# A nanobody against the strand face of a Gnk2-homologous domain

This site on the Gnk2-homologous domain-containing protein of *Arabis nemorensis* poses a mixed chemical problem. Its strands place methionine, valine and aromatic rings beside arginines and amides, so a binder must cover nonpolar surface while accommodating charged and polar groups.

Target sequence: MIDYENTFSMQNPNNVSEDTKSFNKKAMDFLHKLVLKALIPDGIYVVDYAAGEERLGENKLYAMVQCAKITGKCKACLESAIKELSKCCGGKQGARVVLGISCNLRYELYPFLSK

Starting nanobody: EVQLQASGGGLVQAGGSLRLSCAASGSTSRYNVRAWYRQSPGKERELVAKSEGGLTAYADSVKGRFTISNDAAKNTVDLQMNSLKPEDTAVYYCNAQALDGPFGFFVGESVWGQGTQVTVSS

This is the structural model for those sequences.
Amino acid sequence: MIDYENTFSMQNPNNVSEDTKSFNKKAMDFLHKLVLKALIPDGIYVVDYAAGEERLGENKLYAMVQCAKITGKCKACLESAIKELSKCCGGKQGARVVLGISCNLRYELYPFLSK
Amino acid sequence: EVQLQASGGGLVQAGGSLRLSCAASGSTSRYNVRAWYRQSPGKERELVAKSEGGLTAYADSVKGRFTISNDAAKNTVDLQMNSLKPEDTAVYYCNAQALDGPFGFFVGESVWGQGTQVTVSS
């Protein structure tokens, strides 16, 4: 049984206008950069977090990754979330992947983070 | 603190349509994920649809027939149910979950509304 309350993915129903394979590679590369950034020690002891933006052709990709430090394996968790993203949501204009209370990530083609 | 009010249930013939609505009140700003679940007698509660902004997820059994929509101005999440089947008969519950940014680990906090009965006759 899948626990949809704690582990799930969501996607924008619309595809990107550019080549899906190229978009997915660029998006995955950017998300991996954010994972490394999230793991840099920054004095915040409850969460590993990074957000950013990167131009991908005509679009600008906005993304965030986050992981509860109590997980103890945040790199592995976020890498699993990126892998799940490639399965569920390739070529979509946005997605969220949530792996329980351990980690999650989101990307969009518009700014979505609150100031 | 947060309260959810579900409405729109009722009796409908197979092939018909219904629109469920879930109004949220209180301190809702942290509750960025909205969902509809359903429960039939003798079965476990199952996901029907989730929404966050423009992102959605649907159960396979309802894809193409149901549409979840979020209205941030009205603080409502609706479920448009088309091409209803007797198998869709259930109590439908709306749900809100907190899934915040920089404080980001999800503590599992969710809020449930009261159920609304949907009955689809053959």
């Amino acid at each position: 049984m899948i626990d949809y309350e704690n582990t799930f993915s969501m996607q924008n129903p619309n595809n990107v206008s550019e080549d899906t394979k190229s978009f997915n590679k660029k998006a995955m590369d950017f998300l991996h950069k954010l994972v490394l950034k999230a793991l840099i020690p920054d004095g915040i002891y409850v969460v590993d977090y990074a957000a950013g933006e990167e131009r991908l052709g005509e679009n600008k990709l906005y993304a965030m990754v986050q992981c509860a430090k109590i997980t103890g394996k945040c790199k592995a968790c976020l890498e699993s979330a990126i892998k799940e993203l490639s399965k569920c949501c390739g070529g979509k204009q946005g997605a969220r992947v949530v792996l329980g209370i351990s980690c999650n990530l989101r990307y969009e083609l518009y700014p979505f983070l609150s100031k | 603190e947060v309260q959810l009010q579900a409405s729109g249930g009722g009796l409908v013939q197979a092939g018909g349509s219904l629109r469920l609505s879930c109004a949220a009140s209180g301190s809702t700003s942290r509750y960025n994920v909205r969902a509809w679940y359903r429960q039939s007698p003798g079965k476990e509660r199952e996901l029907v649809a989730k929404s966050e902004g423009g992102l959605t997820a649907y159960a396979d059994s309802v894809k193409g027939r149901f549409t979840i929509s979020n209205d941030a101005a009205k603080n409502t999440v609706d479920l448009q149910m088309n091409s209803l089947k007797p198998e869709d008969t259930a109590v439908y519950y709306c749900n809100a979950q907190a899934l915040d940014g920089p404080f980001g680990f999800f503590v599992g906090e969710s809020v449930w509304g009261q159920g609304t009965q949907v009955t689809v006759s053959s």

Every structure and binding outcome here comes from computation rather than experiment. Numbering is sequential along each chain, not by an antibody scheme. Each step applies swaps to the parent, the best binder so far, which stays unchanged unless stated.

## CDR2 and the CDR3 tip

Step 1 is K50Y+F105L. Binder K50, in CDR2, rests on target F8 and M10, while F105, in CDR3, meets target A68. Predicted affinity decreases sharply. No reliable pose emerges, so neither swap can be singled out.

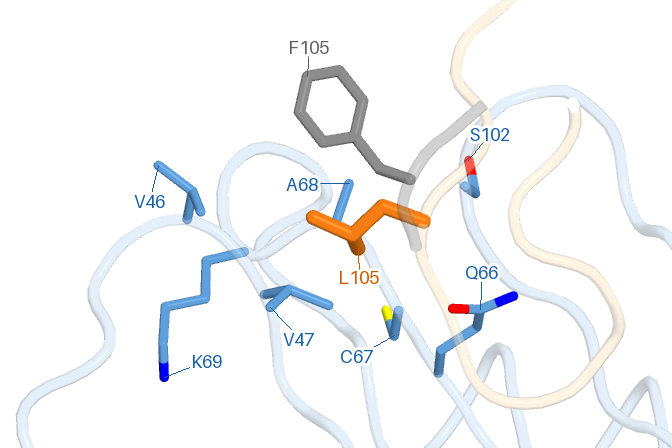
F105L overlaid on the parent's pose near target Q66 and A68, with the old side chain gray, the new orange and target residues blue. Each close-up shows one of several predicted models, with close polar atoms joined by dashes; the text counts only contacts that most of the models share.

Step 2, L55V+T56D, alters CDR2. L55 nestles among target M10, Q11, N12, G94, A95, R96, R106 and E108, and T56 shares a backbone hydrogen bond with target Q11. The predicted loss is large, and the pose uncertain. Valine may be too short for this pocket, or aspartate's charge unwelcome.

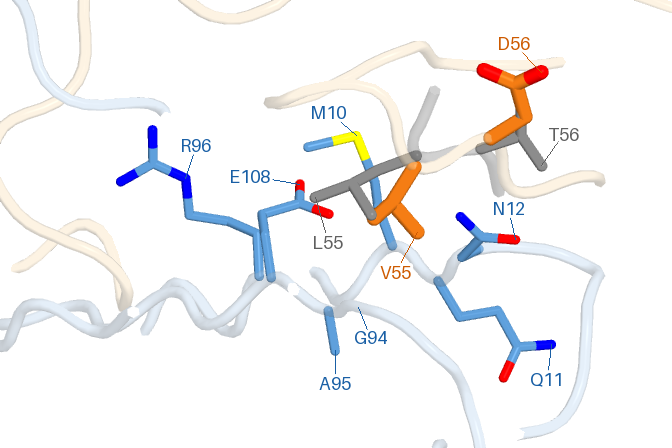
L55V+T56D overlaid on the parent's pose, beside target M10, Q11 and R96.

Step 3, L55A+G101I, changes that leucine and a CDR3 glycine that grazes target Q66. Predicted affinity decreases steeply, leaving no dependable pose. Alanine probably underfills the pocket, while isoleucine may restrict the loop.

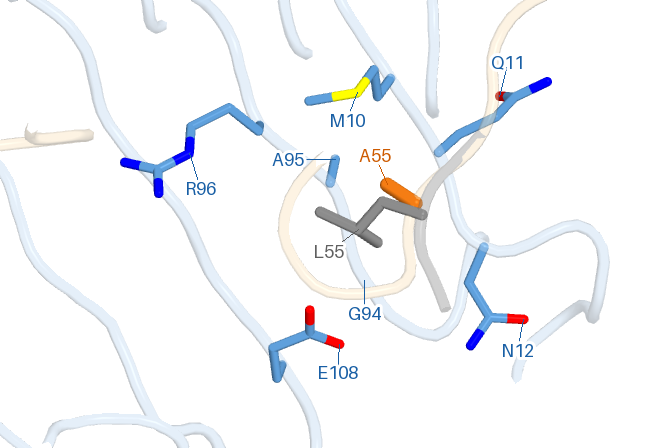
L55A overlaid on the parent's pose, among target M10, N12 and G94.

Step 4 is G54P+P102R. G54 lightly brushes target Q11, N12 and P13, as P102 does target V47, Y49 and Q66. Predicted affinity increases, and both swaps enter the parent. P54 now lies against target Y110 and R102 against target Y49. Either contact could help, and proline may also steady CDR2.

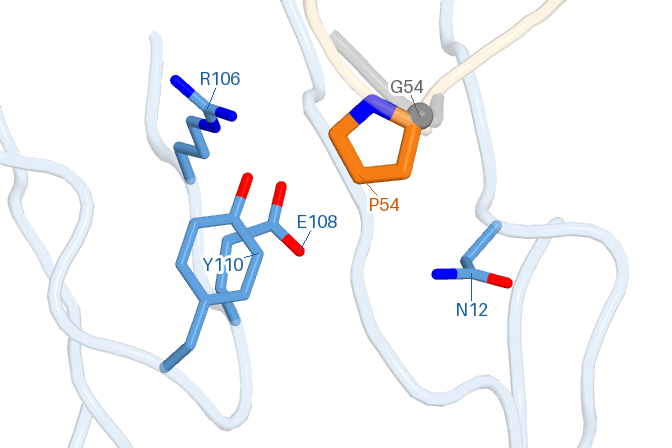
G54P with target N12, R106, E108 and Y110.

Step 5 is E52L+V107Y. E52 touches target M10 and forms salt bridges with R96 and R106, while binder V107 skims target I101. A large predicted loss follows. L52 still contacts M10 and R106 but cannot pair with a charge, and Y107 finds no lasting partner. Binder L55 and L99 also release target R96. These losses apparently outweigh new contacts by binder R102 and F105.

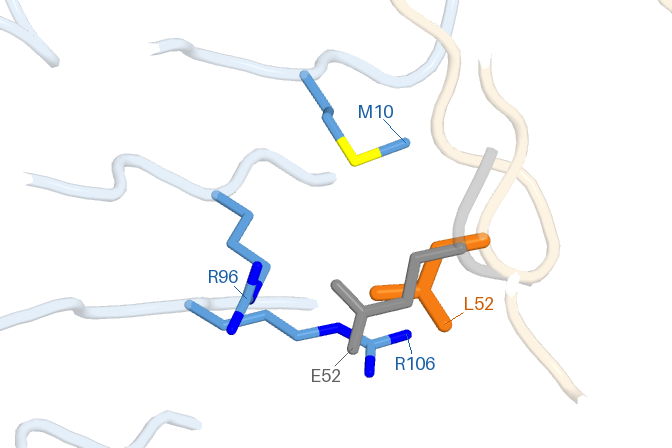
E52L with target M10, R96 and R106.

Step 6, L55K+T56R+Q97P, replaces the pocket leucine, its backbone-bonded neighbour and a CDR3 glutamine that hydrogen-bonds to the backbone of target E5. Predicted affinity decreases greatly, and the binder cannot be placed reliably. Positive charge near the target's arginines is one plausible cause, and distortion by proline another.

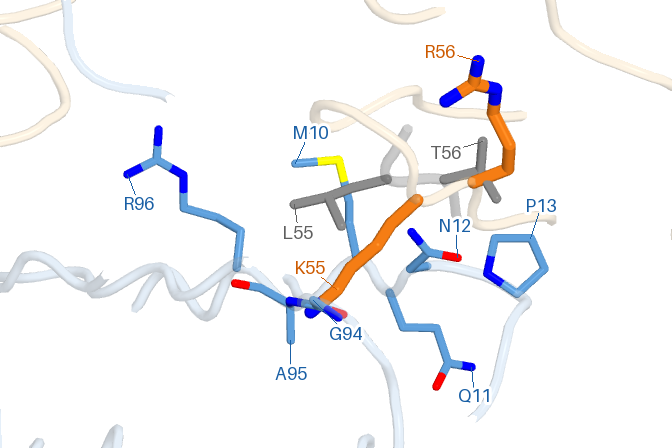
L55K+T56R overlaid on the parent's pose, near target Q11, N12 and R96.

## The CDR3 flank and the CDR2 core

Step 7 is S51T+F106L. S51 is marginally in contact with target M10, and F106 sits on target A68. Predicted affinity is essentially unchanged, so neither swap is kept. T51 remains marginal, while L106 spreads over target Q66, C67, A68 and C103 without evident benefit.

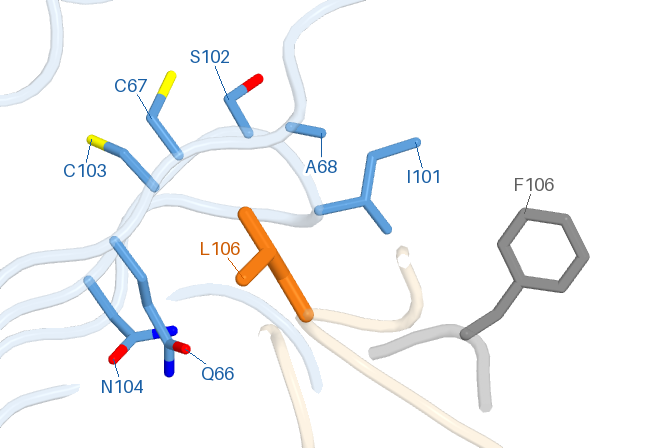
F106L near target Q66, C67, A68 and C103, with the parent overlaid on the new pose.

Step 8, L55F+R102V, exchanges the pocket leucine and the arginine lying on target Y49. The result is a large predicted loss with no trustworthy pose. The ring may crowd the pocket, although shortening residue 102 could also matter.

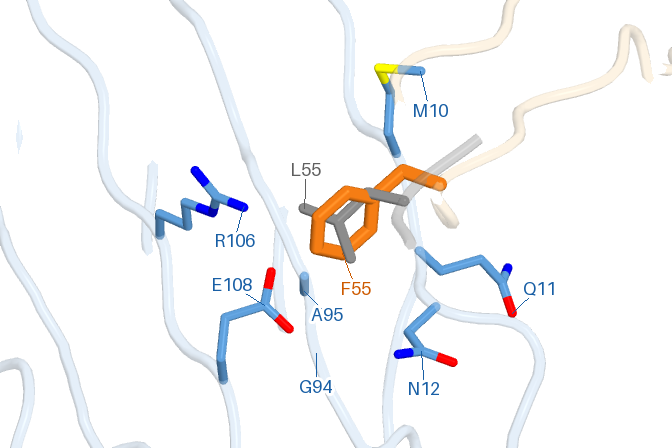
L55F among target M10, N12, R106 and E108.

Step 9 is A98G+F106S. A98 has no consistent target partner, and F106 contacts target A68. A predicted gain makes this variant the parent. Neither new residue holds a target contact, but binder R102 and F103 now reach target Y45, while framework L47 leaves target Y4. The benefit may be indirect, with smaller residues letting CDR3 settle differently.

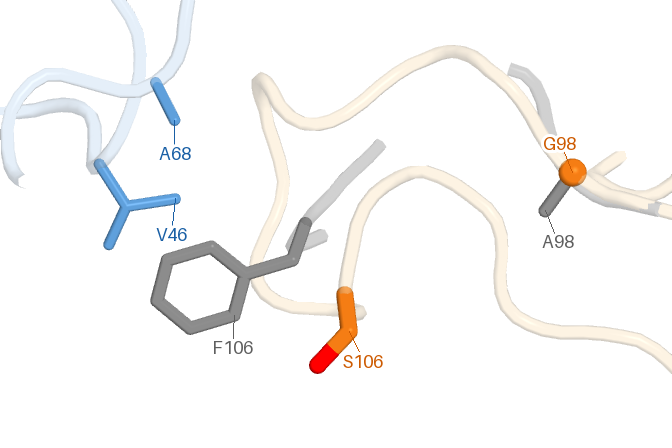
A98G+F106S with target V46 and A68.

Step 10, S51W+R102V, changes the serine at the edge of target M10 and the arginine spanning target Y45 and Y49. Predicted affinity decreases markedly. W51 remains peripheral, V102 only grazes target V46, V47 and Y49, and binder F103 loses Y45. Reduced packing on the tyrosines probably outweighs a new salt bridge from binder D100 to target R96.

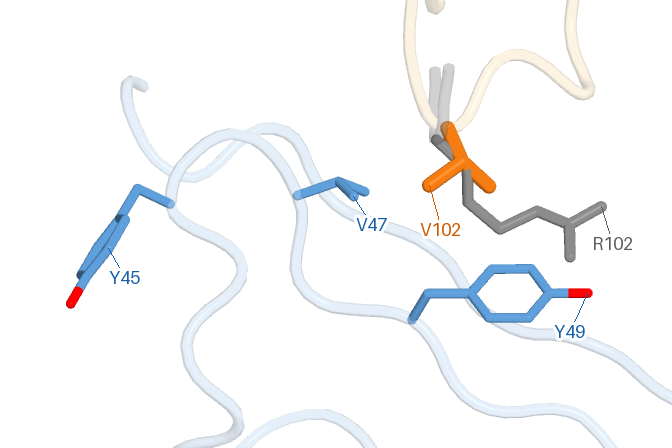
R102V with target Y45, V47 and Y49.

Step 11 is K50W+G101S. K50 covers target F8 and M10, and the G101 backbone now hydrogen-bonds to target Q66. The predicted loss is large, with no settled pose. As in step 1, an aromatic ring may fit poorly at position 50, and as in step 3, the loop may need glycine's flexibility.

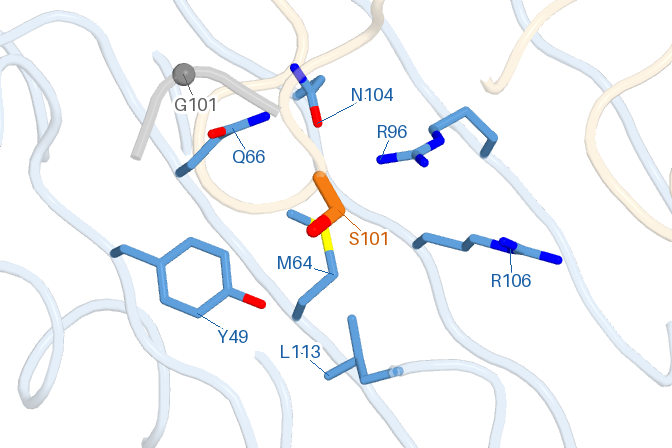
G101S overlaid on the parent's pose, near target Y49, Q66 and N104.

Step 12, E52A+L55W+Q97A, replaces the salt-bridging glutamate, the pocket leucine and a glutamine now just brushing target N6 and F8. Predicted affinity decreases sharply, and placement is unreliable. Lost charge pairing and an overfilled pocket are both plausible causes.

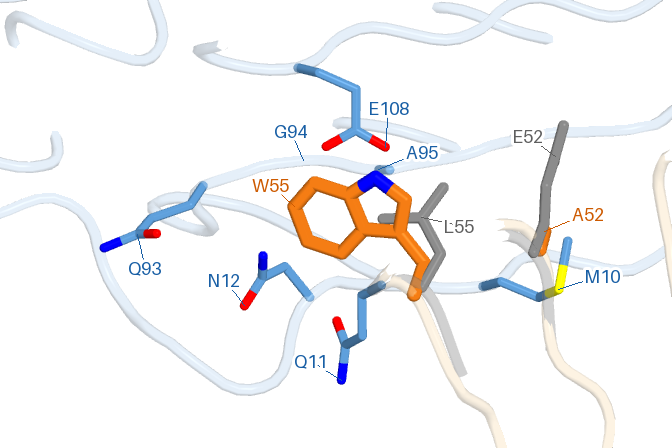
E52A+L55W overlaid on the parent's pose, beside target M10, G94 and E108.

## CDR3 across the strands, and the CDR2 edge

Step 13 is T56I+D100I+V107L. T56 bonds to the backbone of target Q11, D100 grazes target Q66, and V107 skims target V47, I101 and N104. Predicted affinity increases, and all three swaps carry forward.

I56 keeps the backbone bond, and L107 stays peripheral. I100 presses against target V47 and A68, and its backbone hydrogen-bonds to Q66 and N104, replacing the bonds from binder L99 and G101 to Q66. Binder R102 adds a salt bridge to target D42, packs against V47 and bonds to its backbone, although binder F103 leaves Y45. Isoleucine likely suits this nonpolar patch better than aspartate, but its contribution is not isolated.

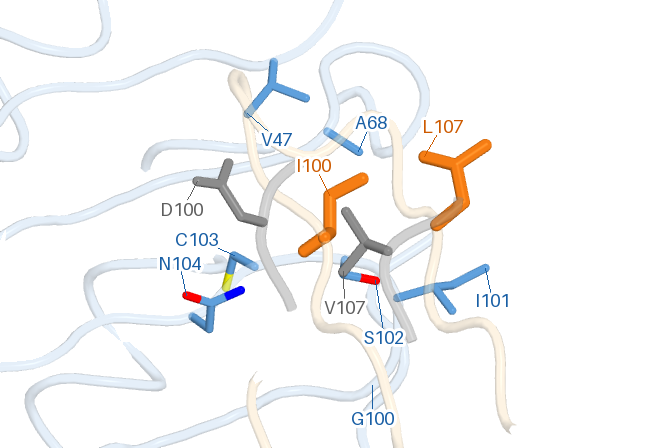
D100I+V107L near target V47, A68 and N104, with the parent overlaid on the new pose.

Step 14, E52L+R102N, changes the residues paired with target R96 and R106 and with target D42, respectively. A large predicted loss results, without a credible pose. Removing salt bridges from both loops is a likely reason.

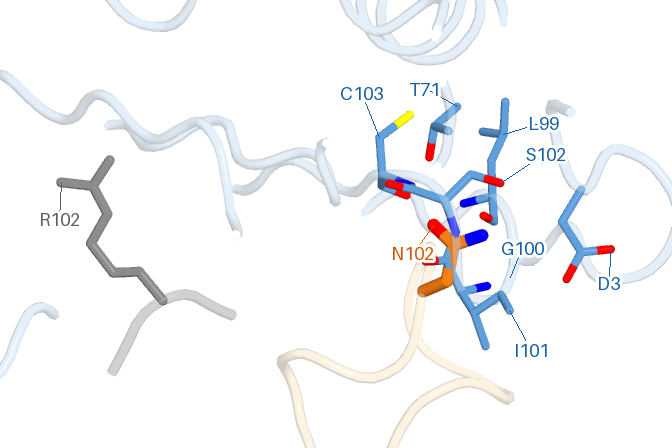
R102N overlaid on the parent's pose, with target L99, G100 and I101.

Step 15, L55I+I100F+R102E, alters the pocket leucine, the isoleucine on target V47 and A68, and the arginine paired with target D42. Predicted affinity decreases greatly, and the pose is unresolved. Glutamate could repel D42, and either reshaped nonpolar side chain could fit poorly.

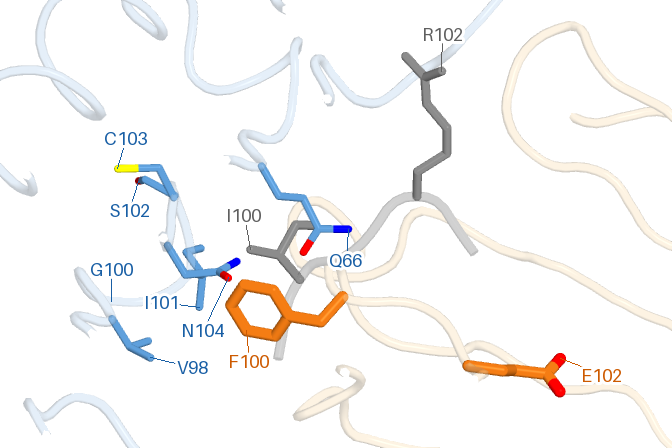
I100F+R102E with target Q66, V98, I101 and N104.

Step 16 is S51V+L99Y+F103I. S51 borders target M10, L99 rests on target R96 and V98, and F103 on target Y49. The predicted loss is large. The binder shifts: Y99 meets target F8 and V98, I103 disengages, and V51 stays marginal. Binder I100 loses target Q66 and A68 as F105 takes them up, and binder V33 leaves M10. The bulkier tyrosine or the missing ring at 103 may displace CDR3.

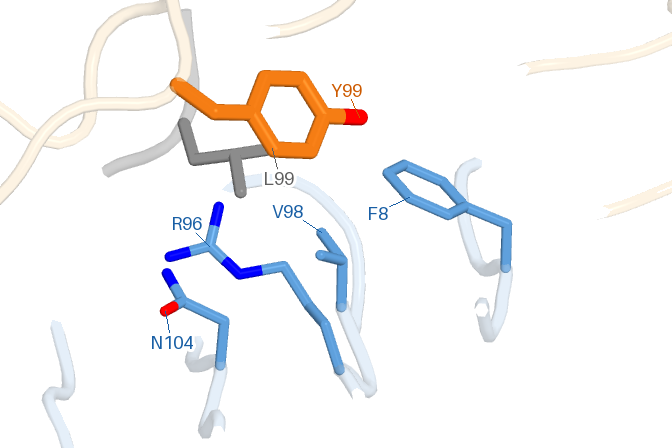
L99Y with target F8, R96, V98 and N104.

Step 17, L55I+I56L+F103L, makes conservative swaps at the pocket, the backbone link to target Q11 and the contact with target Y49. Predicted affinity decreases steeply, with no reliable pose. All three positions stay nonpolar, which suggests that shape matters as well as hydrophobicity.

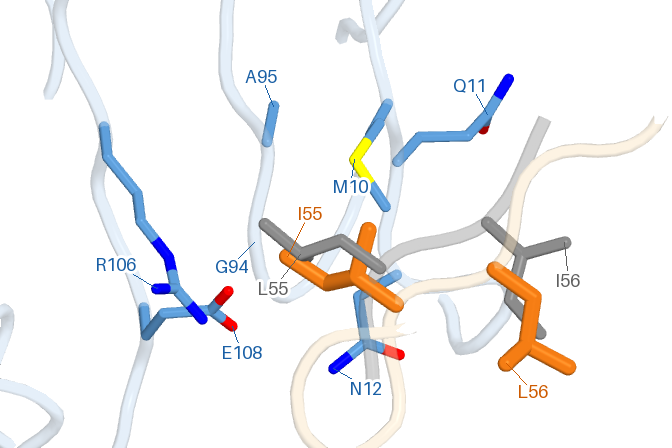
L55I+I56L among target M10, Q11, N12 and R106.

Step 18 is I100Y+R102Q. I100 covers target V47 and A68, while R102 engages target D42, Y45, V47 and Y49. Predicted affinity decreases. Y100 merely brushes target Q66 and I101, and Q102 target V47 and Y49. Binder F103 loses Y49, though L107 gains packing on target I101. Tyrosine may be too large here, and glutamine cannot form the salt bridge.

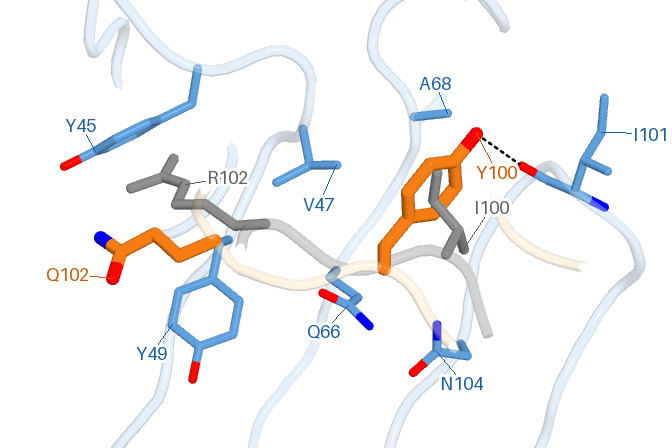
I100Y+R102Q with target Y45, V47, Y49 and Q66.

## The whole interface

The best design comes from step 13 and carries G54P+T56I+A98G+D100I+P102R+F106S+V107L. It shows a large predicted gain over the start and a confidently modelled interface.

Final nanobody: EVQLQASGGGLVQAGGSLRLSCAASGSTSRYNVRAWYRQSPGKERELVAKSEGPLIAYADSVKGRFTISNDAAKNTVDLQMNSLKPEDTAVYYCNAQGLIGRFGFSLGESVWGQGTQVTVSS

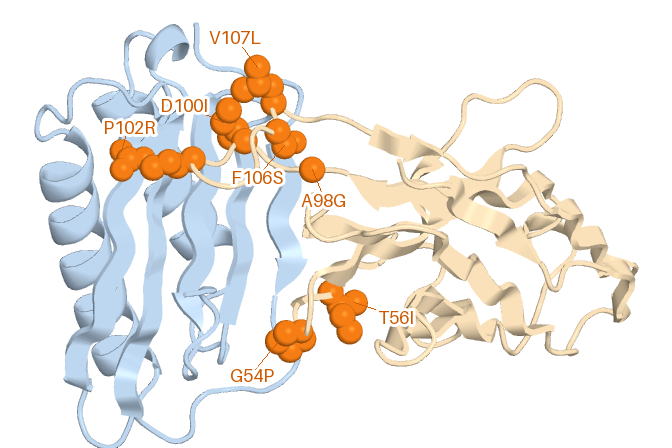
The final complex, with the target pale blue, the binder pale orange and changed side chains as orange spheres.

Because every step combines swaps, preferences at single positions are inferences. In CDR2, the predictions favor leucine at 55 in the pocket beside target M10, glutamate at 52 opposite target R96 and R106, and a slender lysine at 50 over target F8 and M10. Proline at 54 adds contact with target Y110, while threonine and isoleucine at 56 both support the backbone bond to target Q11.

In CDR3, they favor leucine at 99 on target R96 and V98, isoleucine at 100 on target V47 and A68, arginine at 102 reaching past the tyrosines to target D42, and phenylalanine at 103 on target Y49. Small residues appear to suit binder positions 98, 101 and 106. The changes to avoid, each accompanying predicted losses, are reshaping L55, removing the charge of E52 or R102, and placing aromatic rings at 50, 99 or 100.